The starting design is a 90-residue minibinder that lays a three-stranded sheet against a largely helical patch on its target, a PIN domain-containing protein from Sphaerotilaceae. All structures here are computed, and every verdict on binding comes from a prediction, with nothing measured.

Target: MSRRSTSGAPERVVIDPALILRALLRSGGEALGLRRAWQQGVIRPLVSPDLASTLMCALAYPRLALPADQQQELLADFLPYAEVVKPLRGARIAKVAEHHRPLIELALQGGAKTLLCDDMVLLEWSANSRSKAARELCTVQAISSWFQVLPPSRRDMLL

Starting design: SEEELLEKIRRELEKIKKVLKVKYGVQNLLKVHARDGRFTLITFIGSEEEIDEEEKEEIKEAIREEIKEKTGVSNINIFLLVSKELVKRL

A model of the two together, with the target as the first chain:
């Protein structure tokens, strides 16, 4: 690569909150690789204020037993790397689960190249829907598939 | 330089922290980060009561205007995160 920071723009991605949480909490494998991807500028996560609040609430969940200062540190390990997008609520999207609609709207309105999600409901919707939104939407990929399509040198750097 | 602006913003945040506590009666913690010519402010506010979205926007705009006035920086992303747990810890 000529210059790593300028050889290409970061990939603009929307990441399902569950994957963000996994990347923040786990110390190895694809979770660590995804975290490295936003830290090193391989990807540029897109976030909305609602997504940021969802992530904060998830980190505060009592079963995680995270001290408040650790919750704050984990948020600070993600949010500064993200680009803020404020999506407008758009037209109805056929047959999409309502909790997935905000991610789709963020991806469409933020110009994401990829929507990373391991939720089979969203993956199947993306693959099968004939709606205008699905035709216009970026590629929806599971995290493992995303790593598999990276250039081998980039994948080796992250994993 | 970005580093000089970051330190200037950090100094102003300490003043803003005191204003937020006095004016709104809330415990707070403010963190600022710089990356690729953008500044991100993560504002943690401890409150037992809900802060509605209109009030959140008012607080963010007040912070944005103060940073702009004192440092000249207007390209700043502000996340305002409200937590009851923070009240207990601050």
């Amino acid at each position: 690569m000529s210059r790593r920071s300028t050889s290409g723009a970061p990939e603009r991605v929307v990441i399902d909150p569950a994957l963000i949480l996994r990347a923040l909490l786990r110390s190895g494998g694809e979770a660590l690789g995804l975290r490295r991807a936003w830290q090193q500028g391989v990807i540029r996560p897109l976030v909305s204020p609602d997504l940021a609040s969802t992530l904060m609430c998830a980190l505060a969940y009592p079963r995680l037993a995270l001290p408040a200062d650790q919750q704050q540190e984990l948020l600070a390990d993600f949010l500064p790397y993200a680009e803020v997008v404020k999506p407008l609520r758009g037209a109805r999207i056929a047959k999409v689960a309502e909790h997935h609609r905000p991610l789709i709207e963020l991806a469409l309105q933020g110009g994401a190249k990829t929507l990373l999600c391991d939720d089979m409901v969203l993956l199947e919707w993306s693959a099968n829907s004939r709606s205008k939104a699905a035709r216009e939407l970026c590629t929806v990929q599971a995290i493992s598939s995303w790593f598999q399509v990276l250039p081998p040198s980039r994948r080796d750097m992250l994993l | 330089s970005e580093e000089e602006l970051l330190e200037k913003i950090r100094r102003e945040l300490e003043k803003i922290k005191k204003v937020l506590k006095v004016k709104y009666g809330v415990q707070n913690l403010l963190k600022v980060h710089a990356r690729d010519g953008r500044f991100t402010l993560i504002t943690f506010i401890g409150s037992e009561e809900e802060i509605d979205e209109e009030e959140k926007e008012e607080i963010k705009e007040a912070i944005r205007e103060e940073i702009k006035e004192k440092t000249g920086v207007s390209n700043i992303n502000i996340f305002l995160l409200v937590s009851k747990e923070l009240v207990k810890r601050l």

The binder's first strand faces target E73, P80 and Y81, and its second covers Q72, L75, A76, L79 and P80. The third reaches a hydrophobic patch including target V47, A52, M56 and V84, while the binder's last helix meets A68. Every substitution below is in the binder, and each candidate is built on and compared with the running best.

Problem: Binder R38 has no consistent target contact, and N77, on the third strand, rests on target V84. What does R38K/N77H do?

Solution: The candidate is predicted to bind more weakly, with no reliable placement on the target. Histidine may fit poorly beside V84, but the two substitutions are not separated here.

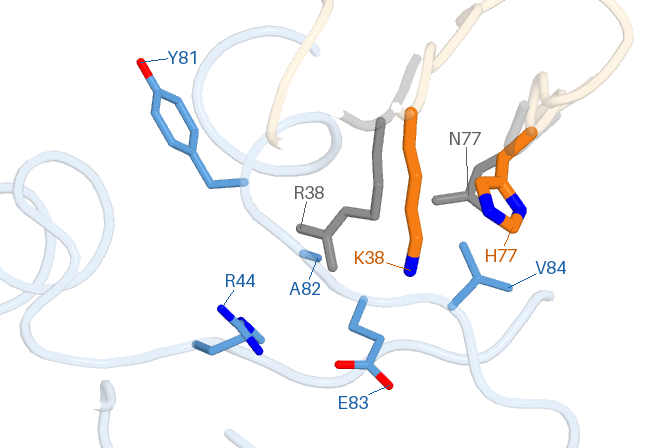
R38K/N77H near target Y81 and V84, with old side chains gray, new ones orange and target residues blue. Only one of the repeated predictions is pictured each time, with dashes for its possible hydrogen bonds; the text counts only contacts that most of the models share.

Problem: I42, on the second strand, covers target A76, L79 and P80. N77 meets target V84, and L86, in the last helix, grazes target Q72. How does I42V/N77M/L86A fare?

Solution: Predicted binding is weaker, and the docking becomes uncertain. Trimming a central hydrophobic side chain could leave a gap, though any of the three might be responsible.

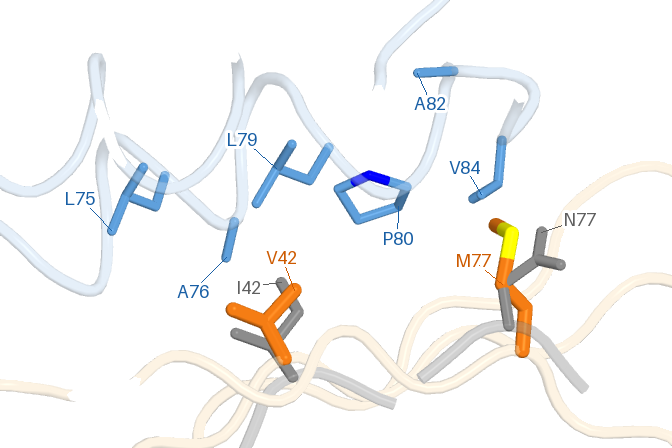
I42V and N77M beside target A76, L79, P80 and V84.

Problem: What about R38K alone, at a second-strand position with no lasting hold on the target?

Solution: Predicted binding is essentially unchanged. Lysine keeps the charge and likewise makes no regular contact, which points to N77H as the likelier trouble in the first candidate.

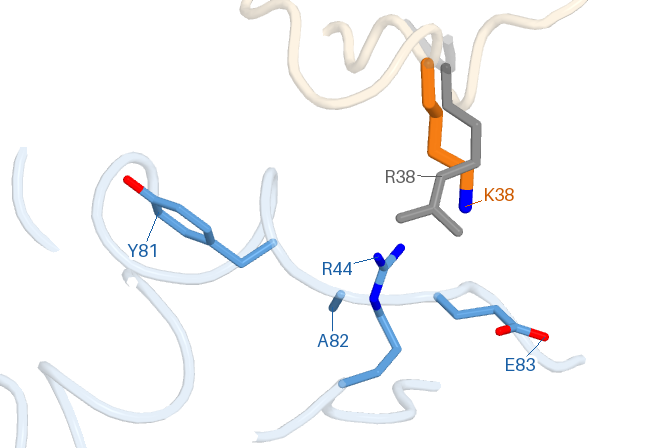
R38K near target R44, Y81 and E83.

Problem: L29, on the first strand, only brushes target Q72. What follows from L29A?

Solution: The candidate is predicted to bind about as tightly, so it is not kept. Alanine still brushes Q72. Elsewhere, binder R35 gains a hydrogen bond to the backbone of target Q39 and binder S83 meets target M56, with no evident net benefit.

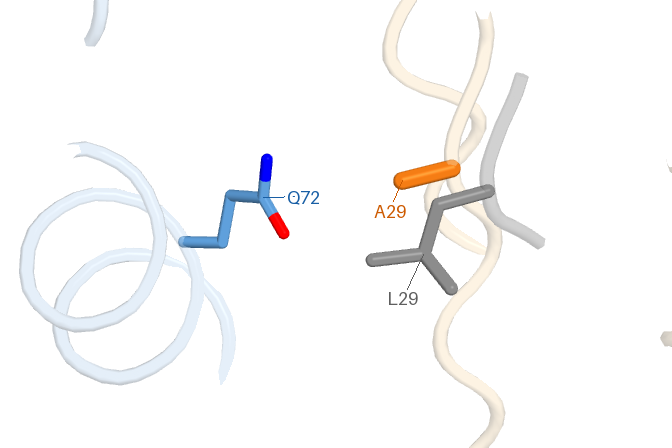
L29A beside target Q72.

Problem: T40, on the second strand, lies against target P80, while L86 skims target Q72. Where does T40I/L86D lead?

Solution: It is predicted to bind more weakly and finds no dependable pose. Added bulk at position 40 or a new charge in the helix could be the cause.

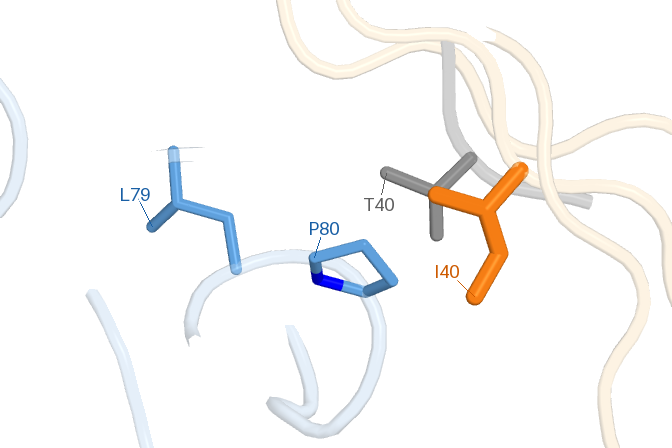
T40I beside target L79 and P80.

Problem: K31 forms a salt bridge with target E73, T40 meets target P80, and F79 covers target V47, A52, L79 and V84. What happens with K31R/T40M/F79I?

Solution: Weaker binding is predicted, again without a trustworthy pose. Isoleucine may not span the patch that the aromatic ring covers, but its effect is not isolated.

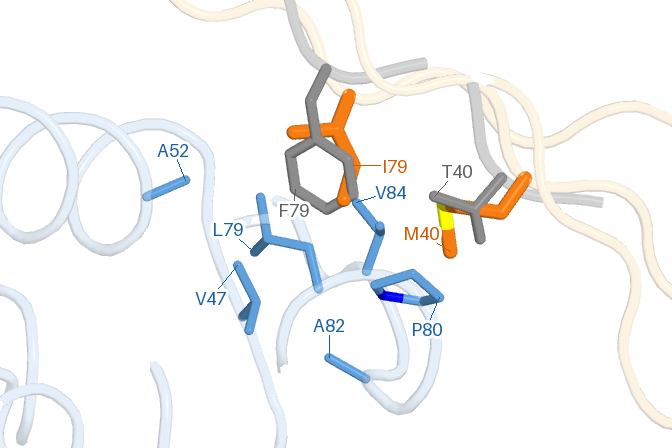
F79I and T40M among target V47, A52, L79, P80 and V84.

Problem: R35, on the first strand, leans on target Y81. How does the charge reversal R35E play out?

Solution: This candidate is predicted to bind more weakly, and its placement is unresolved. A long, positive side chain probably suits the face of a tyrosine ring better than a carboxylate does.

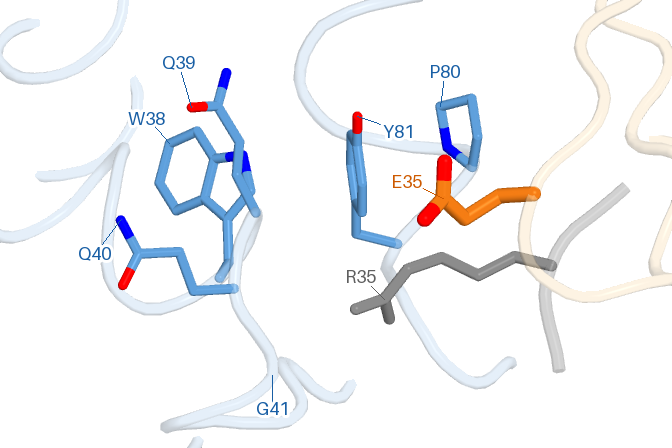
R35E near target Q39, P80 and Y81.

Problem: What does T40I do by itself, where threonine touches target P80?

Solution: Predicted binding weakens and no convincing pose emerges, so this substitution could account for the T40I/L86D result. Both side chains branch alike, suggesting that threonine's smaller size or its hydroxyl matters.

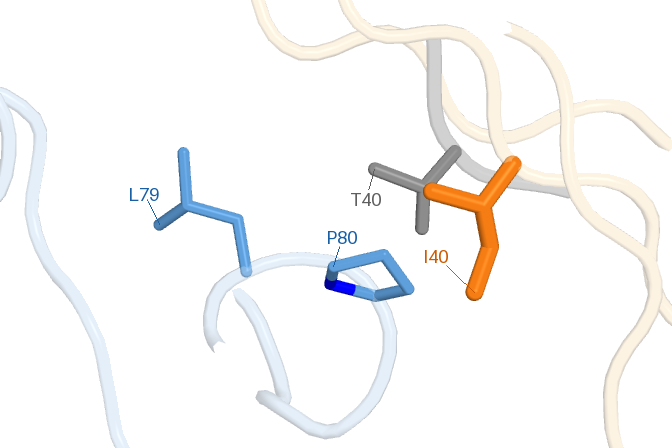
T40I next to target L79 and P80.

Problem: H33 touches target P80, F44 lies on target Q72 and L75, and L81 meets target A52 and M56. What comes of H33Y/F44L/L81N, one substitution per strand?

Solution: The candidate is predicted to bind far more tightly and becomes the running best. The pose shifts: Y33 spans target A76 and P80, L44 meets A68, and N81 keeps M56. Binder L29 gains target A68 and D69, binder K31 meets Q72, and binder I42 leaves P80. A broader ring at 33 and smaller side chains at 44 and 81 may let the sheet settle better, though none can claim the credit alone.

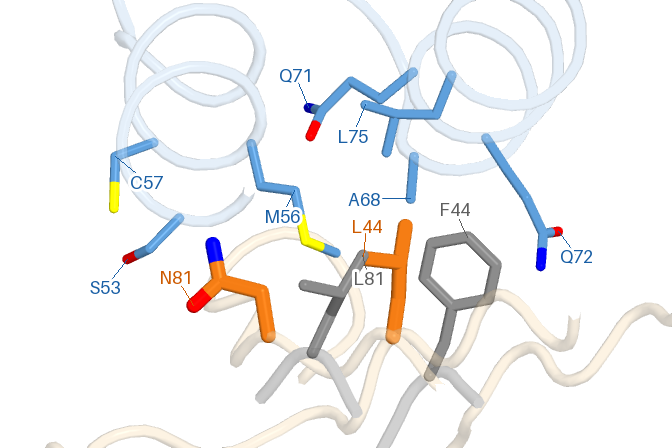
F44L and L81N near target M56, A68, Q72 and L75.

Problem: V22, in the first helix, sits clear of the target, and L30, on the first strand, grazes target Q72. What is the effect of V22E/L30M?

Solution: Tighter binding is predicted, and both are carried forward. Neither position gains a contact, but binder E85, R89 and L90 now meet target P62, A65 and A68, respectively. Binder R35 loses target P80 and a hydrogen bond to Y81. The benefit looks indirect, perhaps through the seating of the last helix.

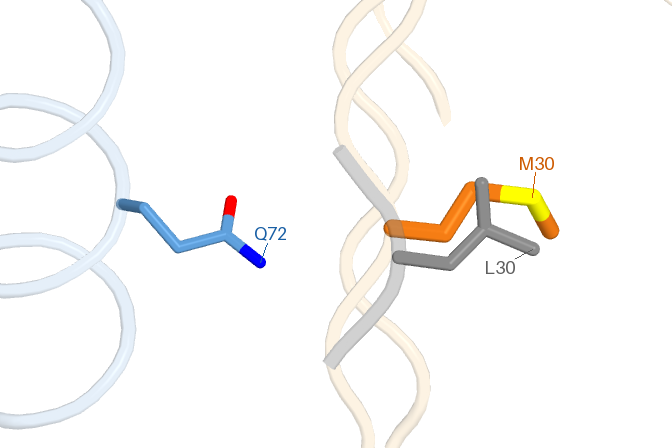
L30M beside target Q72.

Problem: Y33 covers target A76 and P80, R35 rests on target Y81, and R89 touches target A65. How does Y33H/R35K/R89K compare?

Solution: Predicted binding holds about level, and the running best stands. H33 keeps both contacts, K35 reaches target P80 as well as Y81, and K89 hydrogen bonds to the backbone of target L66. Retaining a polar ring and both positive charges may explain the tolerance.

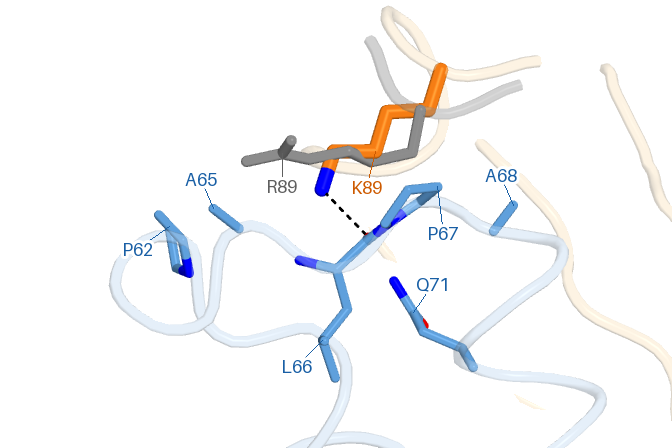
R89K near target A65, L66 and A68.

Problem: Y33 sits over target A76 and P80, N77 against target V84, and N81 against target M56. What does Y33F/N77L/N81S bring?

Solution: It is predicted to bind far more weakly. Positions 77 and 81 keep their partners, but F33 loses P80. Binder T40 leaves target L79, and the last helix lets go of target A65 and A68. The loosening is widespread and cannot be pinned on one substitution.

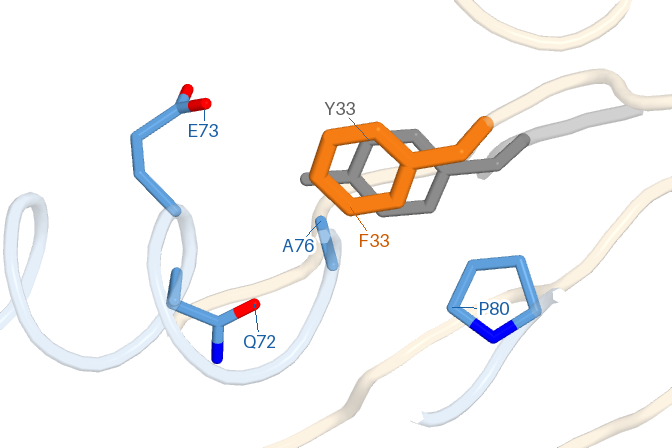
Y33F near target Q72, A76 and P80.

Problem: I42 now touches target Q72, L75, A76 and L79, and makes a backbone hydrogen bond with Q72. What does I42F change?

Solution: Predicted binding is much weaker. The binder takes a different pose, with F42 against target P49, A52, M56 and L79. The ring is probably too large for isoleucine's place against the target helix.

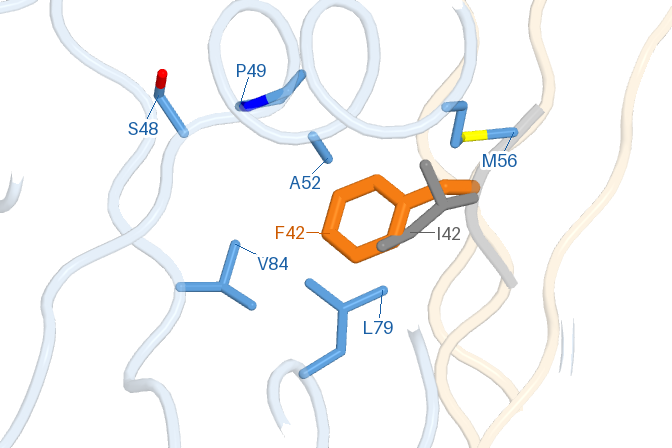
I42F near target P49, A52, M56 and L79, with the earlier binder superimposed on the candidate's pose.

Problem: Y33F on its own removes just a hydroxyl from the ring covering target A76 and P80. What is the result?

Solution: The candidate is predicted to bind more weakly, though less drastically than Y33F/N77L/N81S. F33 keeps both contacts, while binder F79 loses target V84 and binder E85 moves from target P62 to P67 and A68. A polar group on the ring may help position the sheet, but the local contacts do not settle it.

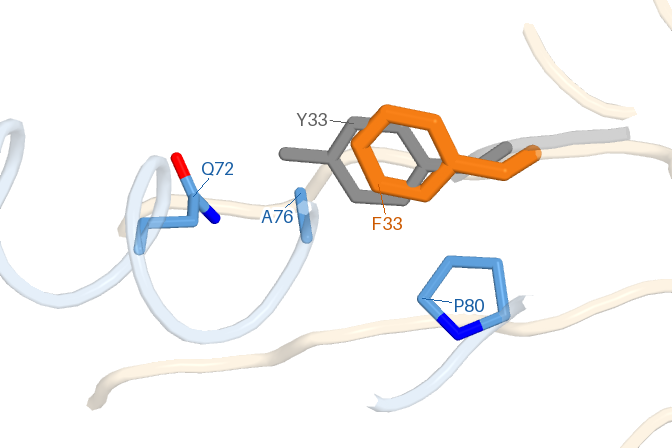
Y33F beside target Q72, A76 and P80.

Problem: K21, in the first helix, has no regular target contact. L44 touches target Q72, and L80, on the third strand, skims target M56. How does K21W/L44F/L80E do?

Solution: The prediction is for weaker binding. W21 and E80 add no contacts. F44 spreads over target A68, Q71, Q72 and L75, yet binder F79 loses target V47, M56 and V84. The larger ring may lever the sheet off that patch, although the other substitutions could contribute.

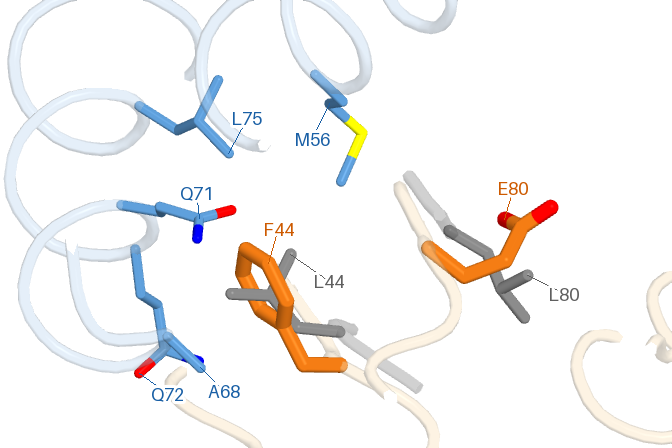
L44F and L80E near target M56, A68, Q72 and L75.

Problem: Where L80 lightly touches target M56, what does L80Q do?

Solution: It is predicted to bind more tightly and becomes the running best. Q80 still only skims M56, but binder R89 gains target P67 and a backbone-to-backbone hydrogen bond with target A68. The effect seems indirect, and the contacts at position 80 do not explain it.

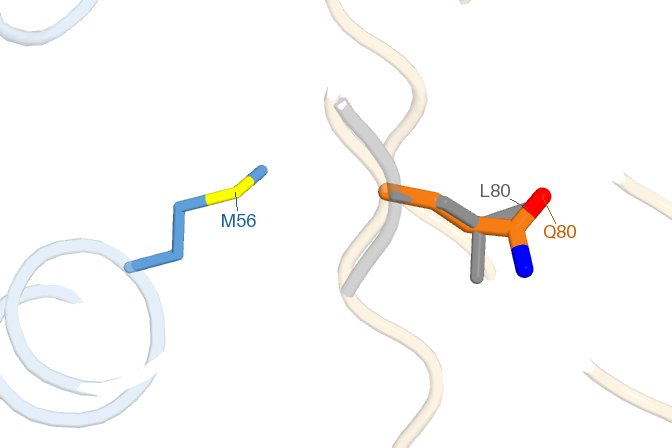
L80Q beside target M56.

Problem: F79 covers target V47, A52, M56, L79 and V84, while E85, in the last helix, meets target P62. What about F79V/E85F?

Solution: Far weaker binding is predicted, and the binder has no credible placement. Valine probably leaves much of the hydrophobic patch uncovered, though E85F may share the blame.

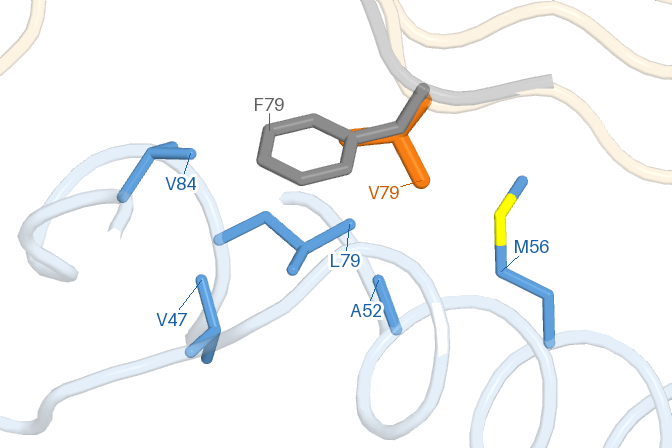
F79V among target V47, A52, M56, L79 and V84, superimposed on the earlier design's pose.

Problem: Y33 now hydrogen bonds to target Q72 while covering A76 and P80. T40 touches target L79 and P80, and E85 meets target P62. How does Y33R/T40Y/E85Y turn out?

Solution: The candidate is predicted to bind much more weakly. R33 trades the Q72 bond for one to the backbone of A76, Y40 loses L79, and Y85 keeps P62. Binder K31 regains its salt bridge with target E73, but binder N77, F79 and R89 lose target V84, V47 and P67, respectively. Crowding at position 40 is one plausible cause.

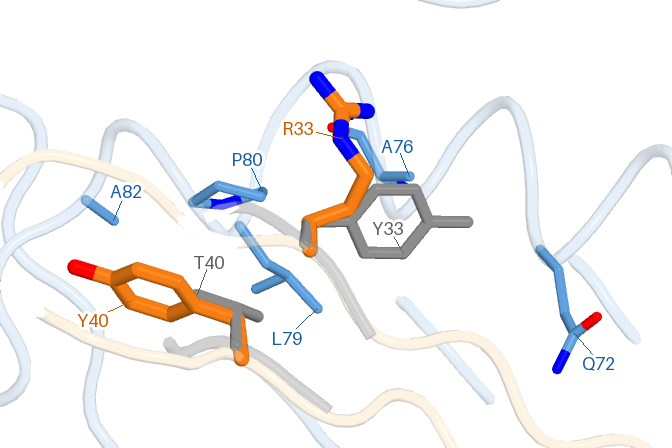
Y33R and T40Y near target Q72, A76, L79 and P80.

The best design overall carries V22E/L30M/H33Y/F44L/L80Q/L81N. It has a confidently modelled interface and is predicted to bind far more tightly than the start.

Final design: SEEELLEKIRRELEKIKKVLKEKYGVQNLMKVYARDGRFTLITLIGSEEEIDEEEKEEIKEAIREEIKEKTGVSNINIFQNVSKELVKRL

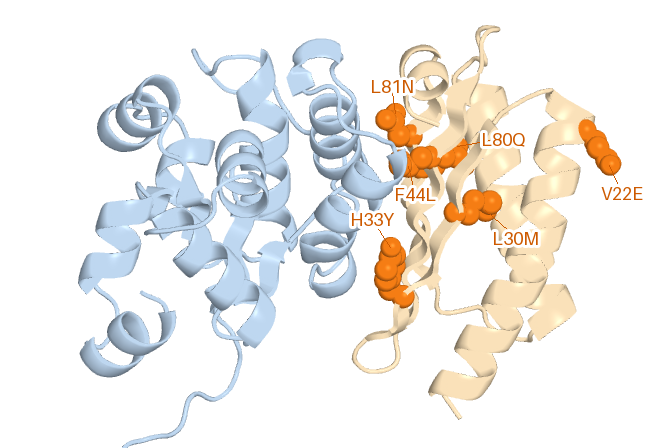
The final complex, with the target pale blue, the binder pale orange and side chains that differ from the start as orange spheres.

For this target, the predictions favor a closely seated sheet. Binder I42 supplies a medium hydrophobic side chain against target L75, A76 and L79, and binder F79 spreads a ring over the patch from V47 to V84. Position 33 suits a polar aromatic residue near target Q72, A76 and P80. Position 40 favors compact threonine by target P80, and position 35 a positive side chain by target Y81.

Around that core, the favored combination places leucine at 44 and asparagine at 77 and 81, though these choices were never tested singly. Glutamine at 80 appears to help indirectly, and the last helix, notably R89, rests along target A65 to A68.

The predictions argue against extra bulk at 40 or 42, a negative charge at 35, phenylalanine at 33 and, less directly, a smaller side chain at 79. New contacts in one place are a poor guide when the rest of the sheet loses its hold.